# Exploring substitutions in a minibinder for EngB

The target is the probable GTP-binding protein EngB from unclassified Gammaproteobacteria.

Target sequence: MNFNRTKFMQSASNITESPDDTGSEVAFVGRSNSGKSSAINVIVNQKNLARISKTPGRTQLINFFEVDKQHRLVDLPGYGYAKTSKKQQKEWGFMISEYLKYRQALKGIILIIDIRRGLMELDHAFLDFYLPLNKPLHVLLTKSDKLKKQARKKSFDSVQSIVGSVASVQLFSSLKQSGTEEAKGKILELLES

Starting minibinder: DDLAEFRRHRARARELLERGDDREHARELQRSARALLRALARASDRDSFLASLSPSARGTLRFASERFIYAQAGEPPPLEAQREFLRQ

Here is the predicted structure of the unmutated complex.
């Protein structure tokens, strides 16, 4: 599987507008500005692929990227974006929860956490929802180059303690491109599960 | 332990609901759910853990699921849903 060939496929506003529910996909989720777009671009080795998700009119859509005919990467809209109304925020919640519960092609989630902020309240709310589904979860602690060794370990251990054996956790840095091969390996494992 | 905390917070949440203290009820039910989620995260067999839950424990986890939908808006789940979670 060659992530370098990943290309934009389509946007969707909900599960019913999504591509046919066949094949397999892995979705990325996290707070706005958590480093999700940068992580996707590094993983696919393309400068601006995830920039499509920030295009006017697409910031609150599910964006599907085709790796090949049977495999997709999915960019879910970030939560915690301050410029949305309460109505839009609730619509986001219903849309995302429906996708996570019922999308059969979805084989796992990559949760993006800025290591300097750790798990914030909206991240905890996501975990409260997702962990009982007992579906695959992998956590990327992004921007790990911004912390020294001891602080990195403390943050890693804190997140691992919360997710326990339900999820795997790794350090990641888009700037240093560290953790990229581990992340790709996990995504491949999920896509082929 | 986490199951003891789950039971303690749930009992407190029930008391608060009966008094009509809806805001504190929701906070306490969230604490109960979080305790149960910690037990899940430590379980050696998560499918067996989930299958063994009482109706009231399942309702507590459903509250956490419903809370996610409203969390970005800063709102608790509708009160009717909260009451249903505790009737079991």

Every structure and every shift in binding described here comes from computation, not from measurement.

## Trial 1: A73E

The binder's A73, on helix 4, rests against the target's K86 and K90. What does glutamate do beside these lysines?

Prediction: Binding is expected to be weaker, so the starting design remains the running best. E73 hydrogen-bonds to target Q89 instead of pairing with either lysine. The binder's Y70 loses K90, and its E75 switches salt-bridge partners from K90 to K86, a rearrangement that may explain the cost.

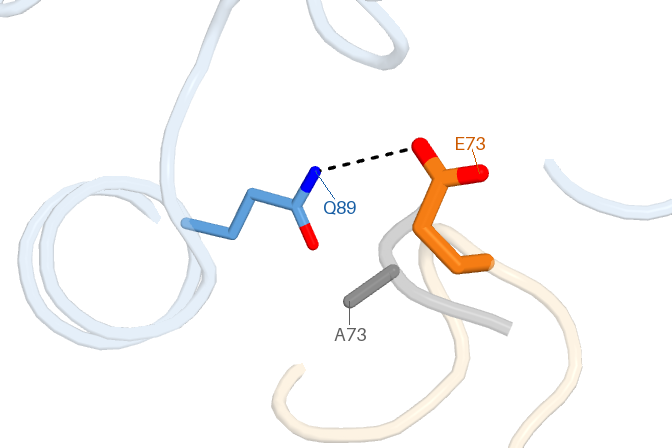
A73E near target Q89, with the old binder overlaid on the new pose; the old side chain is gray, the new one orange and target residues blue. The close-ups each come from a single predicted structure, whose polar contacts are dashed; only those that persist from model to model count as bonds in the text.

## Trial 2: L37K

On binder helix 2, L37 lies against the target's D128 and P132. How does a positively charged lysine fare here?

Prediction: A large predicted loss. K37 forms a salt bridge with D128 and touches target L131, but the binder's A41 loses a backbone hydrogen bond to target S165. The ion pair probably cannot repay the cost of putting charge in a partly nonpolar patch.

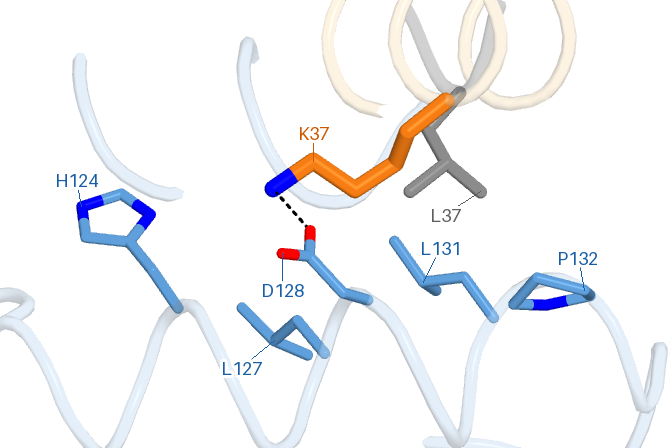
L37K among target H124, L127, D128, L131 and P132.

## Trial 3: F68K

The binder's F68, on helix 4, nestles among target W92, I96, A125, F126 and F129. Can lysine stand in for its ring?

Prediction: Modelled binding is much weaker. The variant cannot be placed reliably, so its contacts are unknown, but a flexible, charged side chain likely suits this hydrophobic pocket poorly.

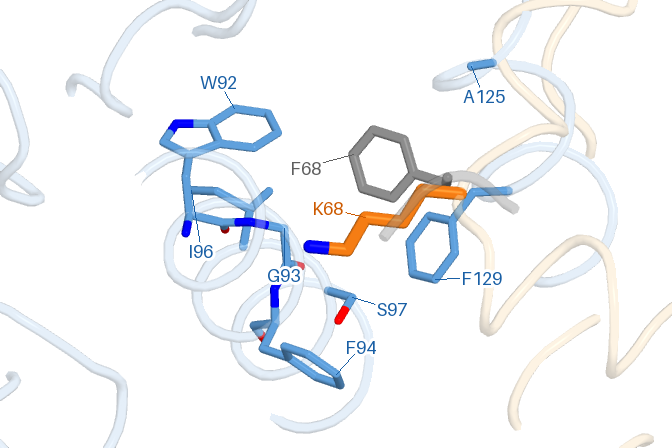
F68K overlaid on the earlier pose, near target W92, I96, A125 and F129.

## Trial 4: F68L+I69G+A73S

Along binder helix 4, F68 occupies the pocket, I69 meets target G93 and F94, and A73 touches target K86 and K90. What happens with leucine, glycine and serine in their places?

Prediction: The predicted loss is large, and no dependable arrangement emerges. Shrinking positions 68 and 69 plausibly removes useful nonpolar surface, though this trial cannot divide the blame.

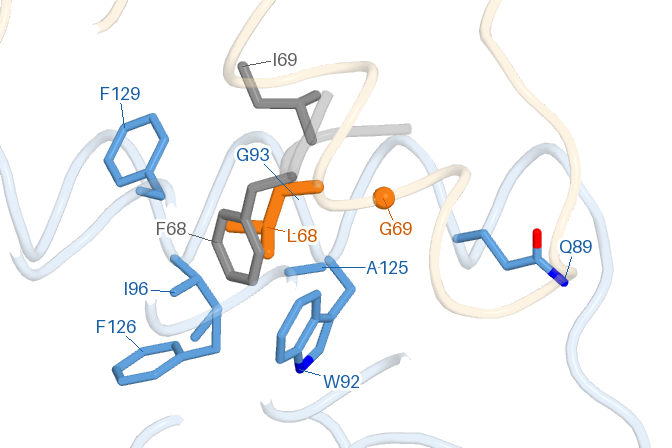
F68L and I69G near target W92, G93, I96, F126 and F129.

## Trial 5: L50K+R67D+F68Y

The binder's L50, on helix 3, touches target N134, while its R67, on helix 4, forms salt bridges with target E121 and D128. What if they become lysine and aspartate while F68 gains a hydroxyl in the pocket?

Prediction: Predicted binding is far weaker, and the binder's position is uncertain. Aspartate may repel the target's acids, and the hydroxyl may be costly to bury, but no substitution is tested separately.

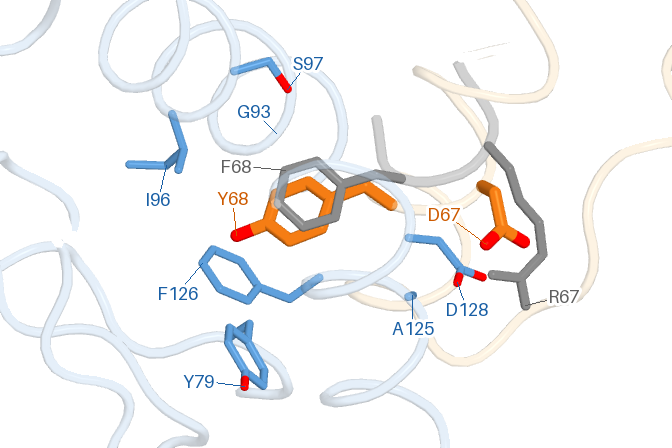
F68Y and R67D near target Y79, I96, A125, F126 and D128.

## Trial 6: L40M+A41L+A64S

On binder helix 2, L40 contacts target L131, and A41 hydrogen-bonds through its backbone to target S165. On helix 4, A64 sits against target D128. How do methionine, leucine and serine compare?

Prediction: Together they bring a predicted loss. M40 and S64 keep the same partners. L41 reaches target L131 and V166 but gives up the backbone-to-backbone bond with S165, retaining another hydrogen bond to it. Bulk at 41 may disturb the fit, although the other substitutions could contribute.

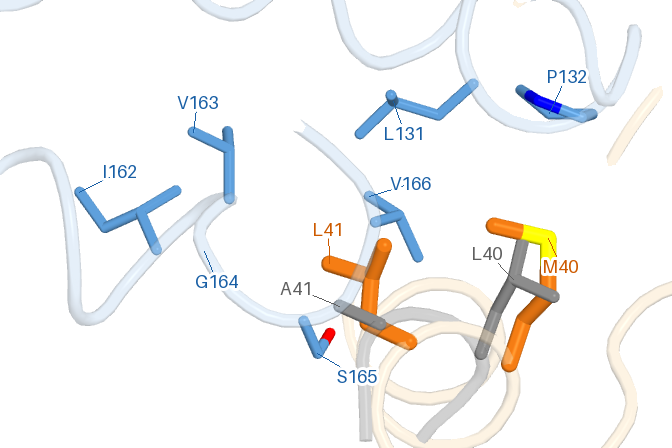
A41L and L40M beside target L131, P132, S165 and V166.

## Trial 7: L61V+Y70H+E75Q

The binder's L61 and Y70, on helix 4, touch target P132 and K90 respectively, and its loop residue E75 forms a salt bridge with K90. What follows from valine, histidine and glutamine here?

Prediction: Computed binding is much weaker, with no trustworthy structure to inspect. Altering both the ring and the charge beside K90 may loosen this end of the interface, but L61V could also matter.

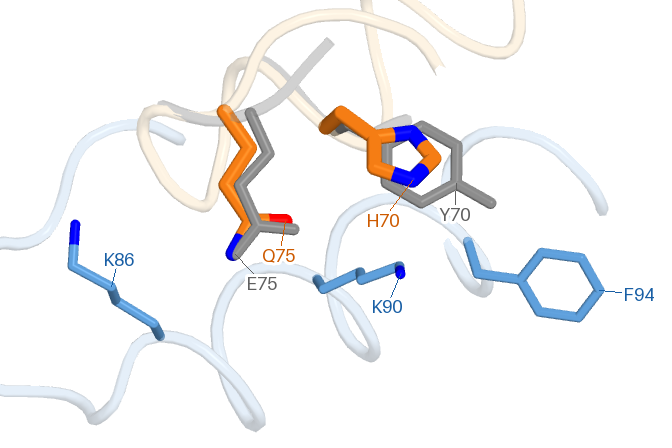
E75Q and Y70H near target K86, K90 and F94.

## Trial 8: I69G

The binder's I69 covers target G93 and F94. What does glycine do here on its own?

Prediction: This substitution alone causes a large predicted loss and leaves the placement unresolved. Target G93 has no side chain, so isoleucine probably fills the space above it. Glycine would leave that space empty and may also destabilize helix 4.

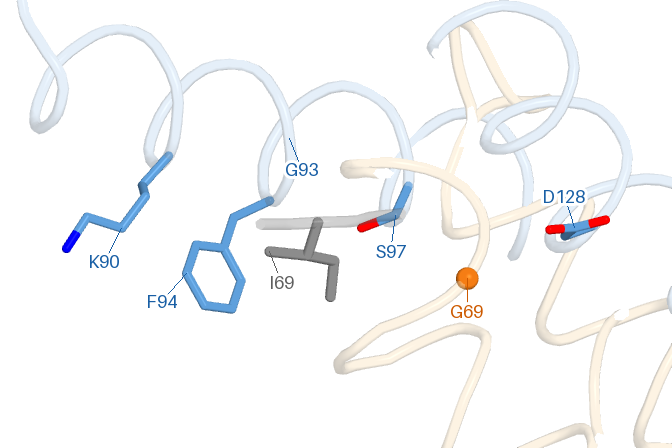
I69G overlaid on the earlier pose, near target K90, G93, F94 and S97.

## Trial 9: L37V

The binder's L37 contacts target D128 and P132. How does the shorter, still nonpolar valine perform?

Prediction: Predicted binding is stronger, and L37V enters the running best. V37 touches target D128 and L131, while the binder's L40 now reaches P132 and its A41 meets target V163. A compact, uncharged side chain may let helix 2 settle more snugly than leucine or lysine allows.

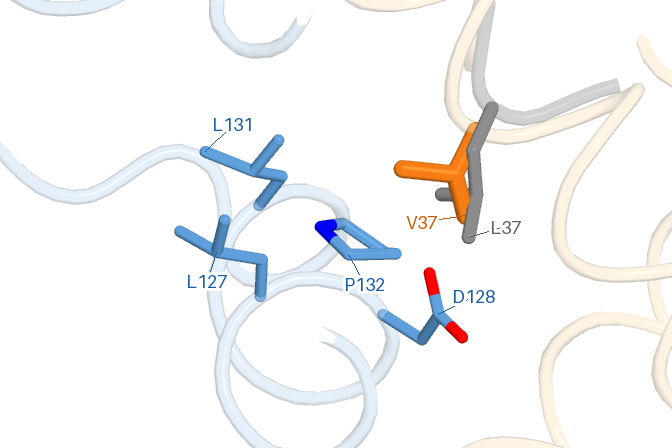
L37V among target L127, D128, L131 and P132.

## Trial 10: L61D+F68R+Q72D

In the running best, L61 touches target P132 and F68 fills the pocket. The binder's Q72, also on helix 4, contacts target Y79 and Q89 and hydrogen-bonds to the backbone of G80. Can all three positions take a charge?

Prediction: Binding is computed to be far weaker, and the binder sits differently. D61 and D72 find no lasting partners, and R68 only grazes Q89. Charging formerly hydrophobic contacts is a likely cause, though the individual effects are inseparable.

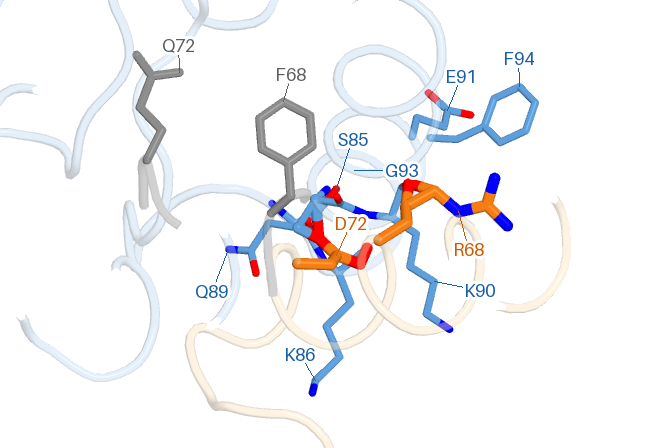
F68R and Q72D near target K86, Q89, K90 and F94, with the old binder overlaid on the new pose.

## Trial 11: Y70Q

The binder's Y70 leans on target K90. What changes when glutamine replaces it?

Prediction: The result is a large predicted loss. Q70 makes no persistent target contact, and on helix 2, L40 loses target L131 while A41 loses target V163 and its hydrogen bond to S165. A ring lying along the lysine's carbon chain may help steady the whole binder.

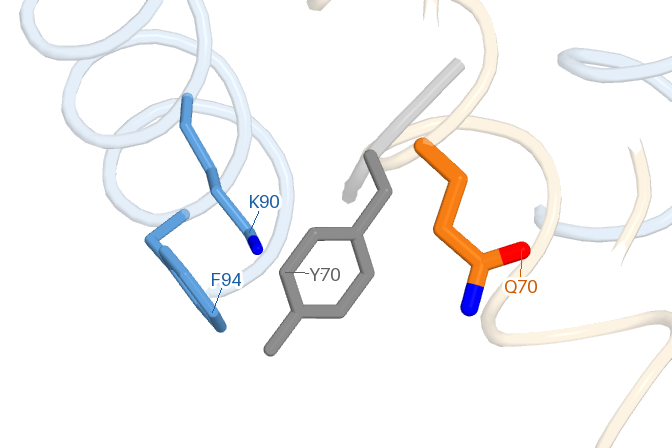
Y70Q beside target K90 and F94.

## Trial 12: R58K+S65E+R67Y

On binder helix 4, R58 has no stable target partner, S65 touches target F129, and R67 now forms a salt bridge with target E121 alone. What do lysine, glutamate and tyrosine bring?

Prediction: A predicted gain, so all three join L37V in the running best. E65 keeps the F129 contact, hydrogen-bonds to target S97 and forms a salt bridge with target K101. Y67 trades the E121 bridge for contact with target A125, while K58 stays unengaged. The binder's F68 also exchanges target I96 for Y79. E65's polar contacts are a plausible explanation, but the credit belongs to the set.

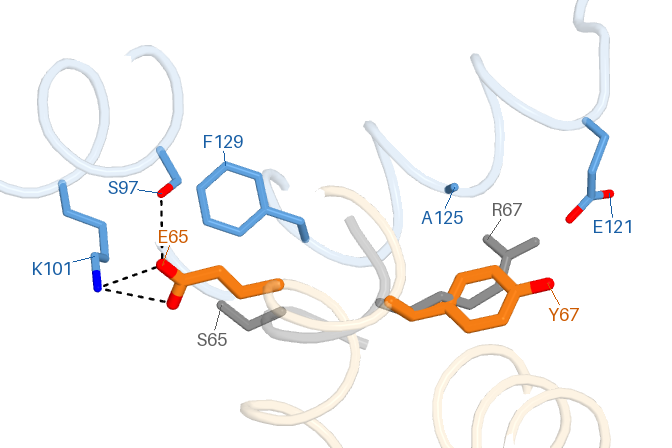
S65E and R67Y with target S97, K101, E121, A125 and F129.

## Trial 13: A41E

The binder's A41 now only brushes the target stretch from I162 to V166. How does a longer, acidic side chain fit?

Prediction: Modelled binding is weaker, so alanine stays. E41 reaches target L131 and V166, but the binder's L40 loses L131, its R46 loses a hydrogen bond to the V166 backbone, and its L50 leaves target N134. As may be true of leucine here, extra bulk seems to displace existing contacts.

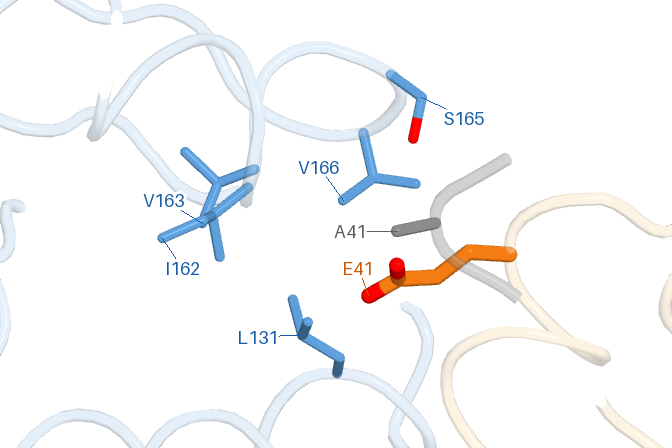
A41E near target L131, I162, V163, S165 and V166.

## Trial 14: H25T

H25, on binder helix 2, has no consistent contact with the target. Does threonine here make a difference?

Prediction: Predicted binding is stronger, and H25T is carried into the running best. T25 has no consistent target contact either, so the contacts do not explain this result.

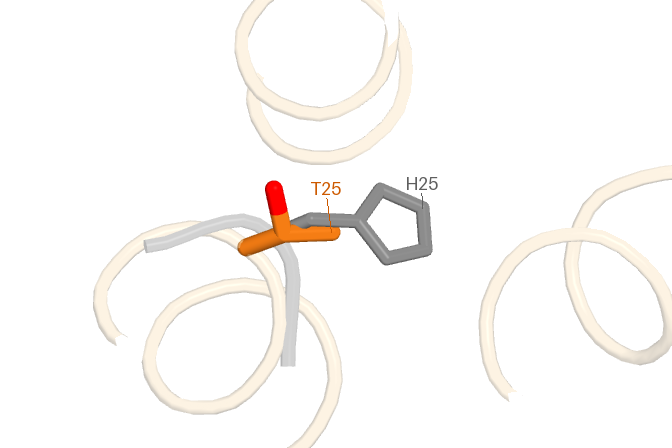
H25T, with no target residue near enough to be drawn.

## Trial 15: F68W

The binder's F68 now sits among target Y79, A125, F126 and F129. What happens with tryptophan's larger ring system?

Prediction: Expected binding is essentially unchanged, and the running best keeps F68. W68 retains those partners and adds target L122, but the binder's Q72 loses its hydrogen bond to target G80. The two effects may cancel.

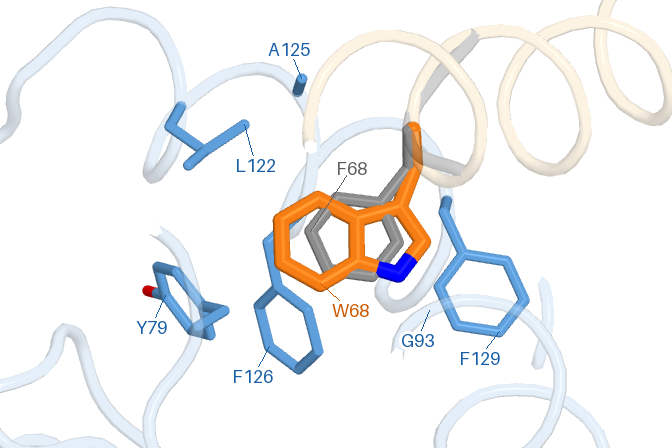
F68W among target Y79, L122, A125, F126 and F129.

## The final design: H25T+L37V+R58K+S65E+R67Y

The overall best carries these five substitutions, and its predicted binding is much stronger than the starting design's, with a confidently modelled interface.

Final sequence: DDLAEFRRHRARARELLERGDDRETARELQRSARALVRALARASDRDSFLASLSPSAKGTLRFAEEYFIYAQAGEPPPLEAQREFLRQ

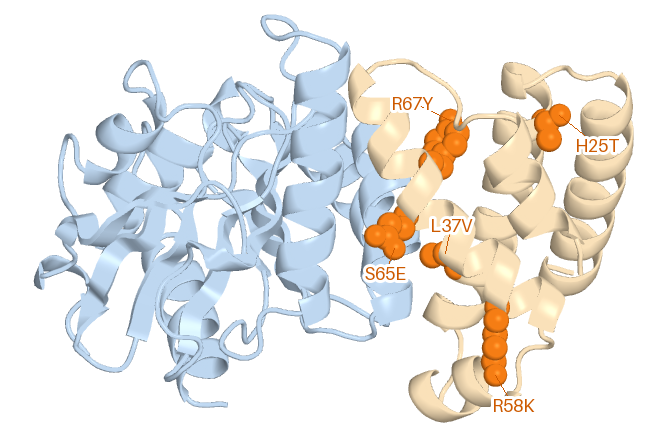
The final complex, with the target pale blue, the binder pale orange and side chains that differ from the start as orange spheres.

## What EngB wants from a binder

On binder helix 4, the predictions favor phenylalanine or tryptophan at 68 for the pocket around target A125, F126 and F129, isoleucine at 69 over target G93 and F94, and tyrosine at 70 against target K90. They also favor, as part of a set, glutamate at 65 facing target S97 and K101 and tyrosine at 67 against A125. On helix 2, they favor compact nonpolar residues: valine at 37 near target L131 and alanine at 41 beside target S165.

Polar contacts complete the modelled interface, pairing binder R34 with target E121 and D128, binder R46 and D47 with target N134, binder Q72 with target G80, and binder E75 with target K90. None of these binder residues is varied alone.

The predictions argue against lysine at 37 or 68, glycine at 69, glutamine at 70, and glutamate at 41 or 73. Even beside an opposite charge on the target, a new charged residue can cost more than it contributes.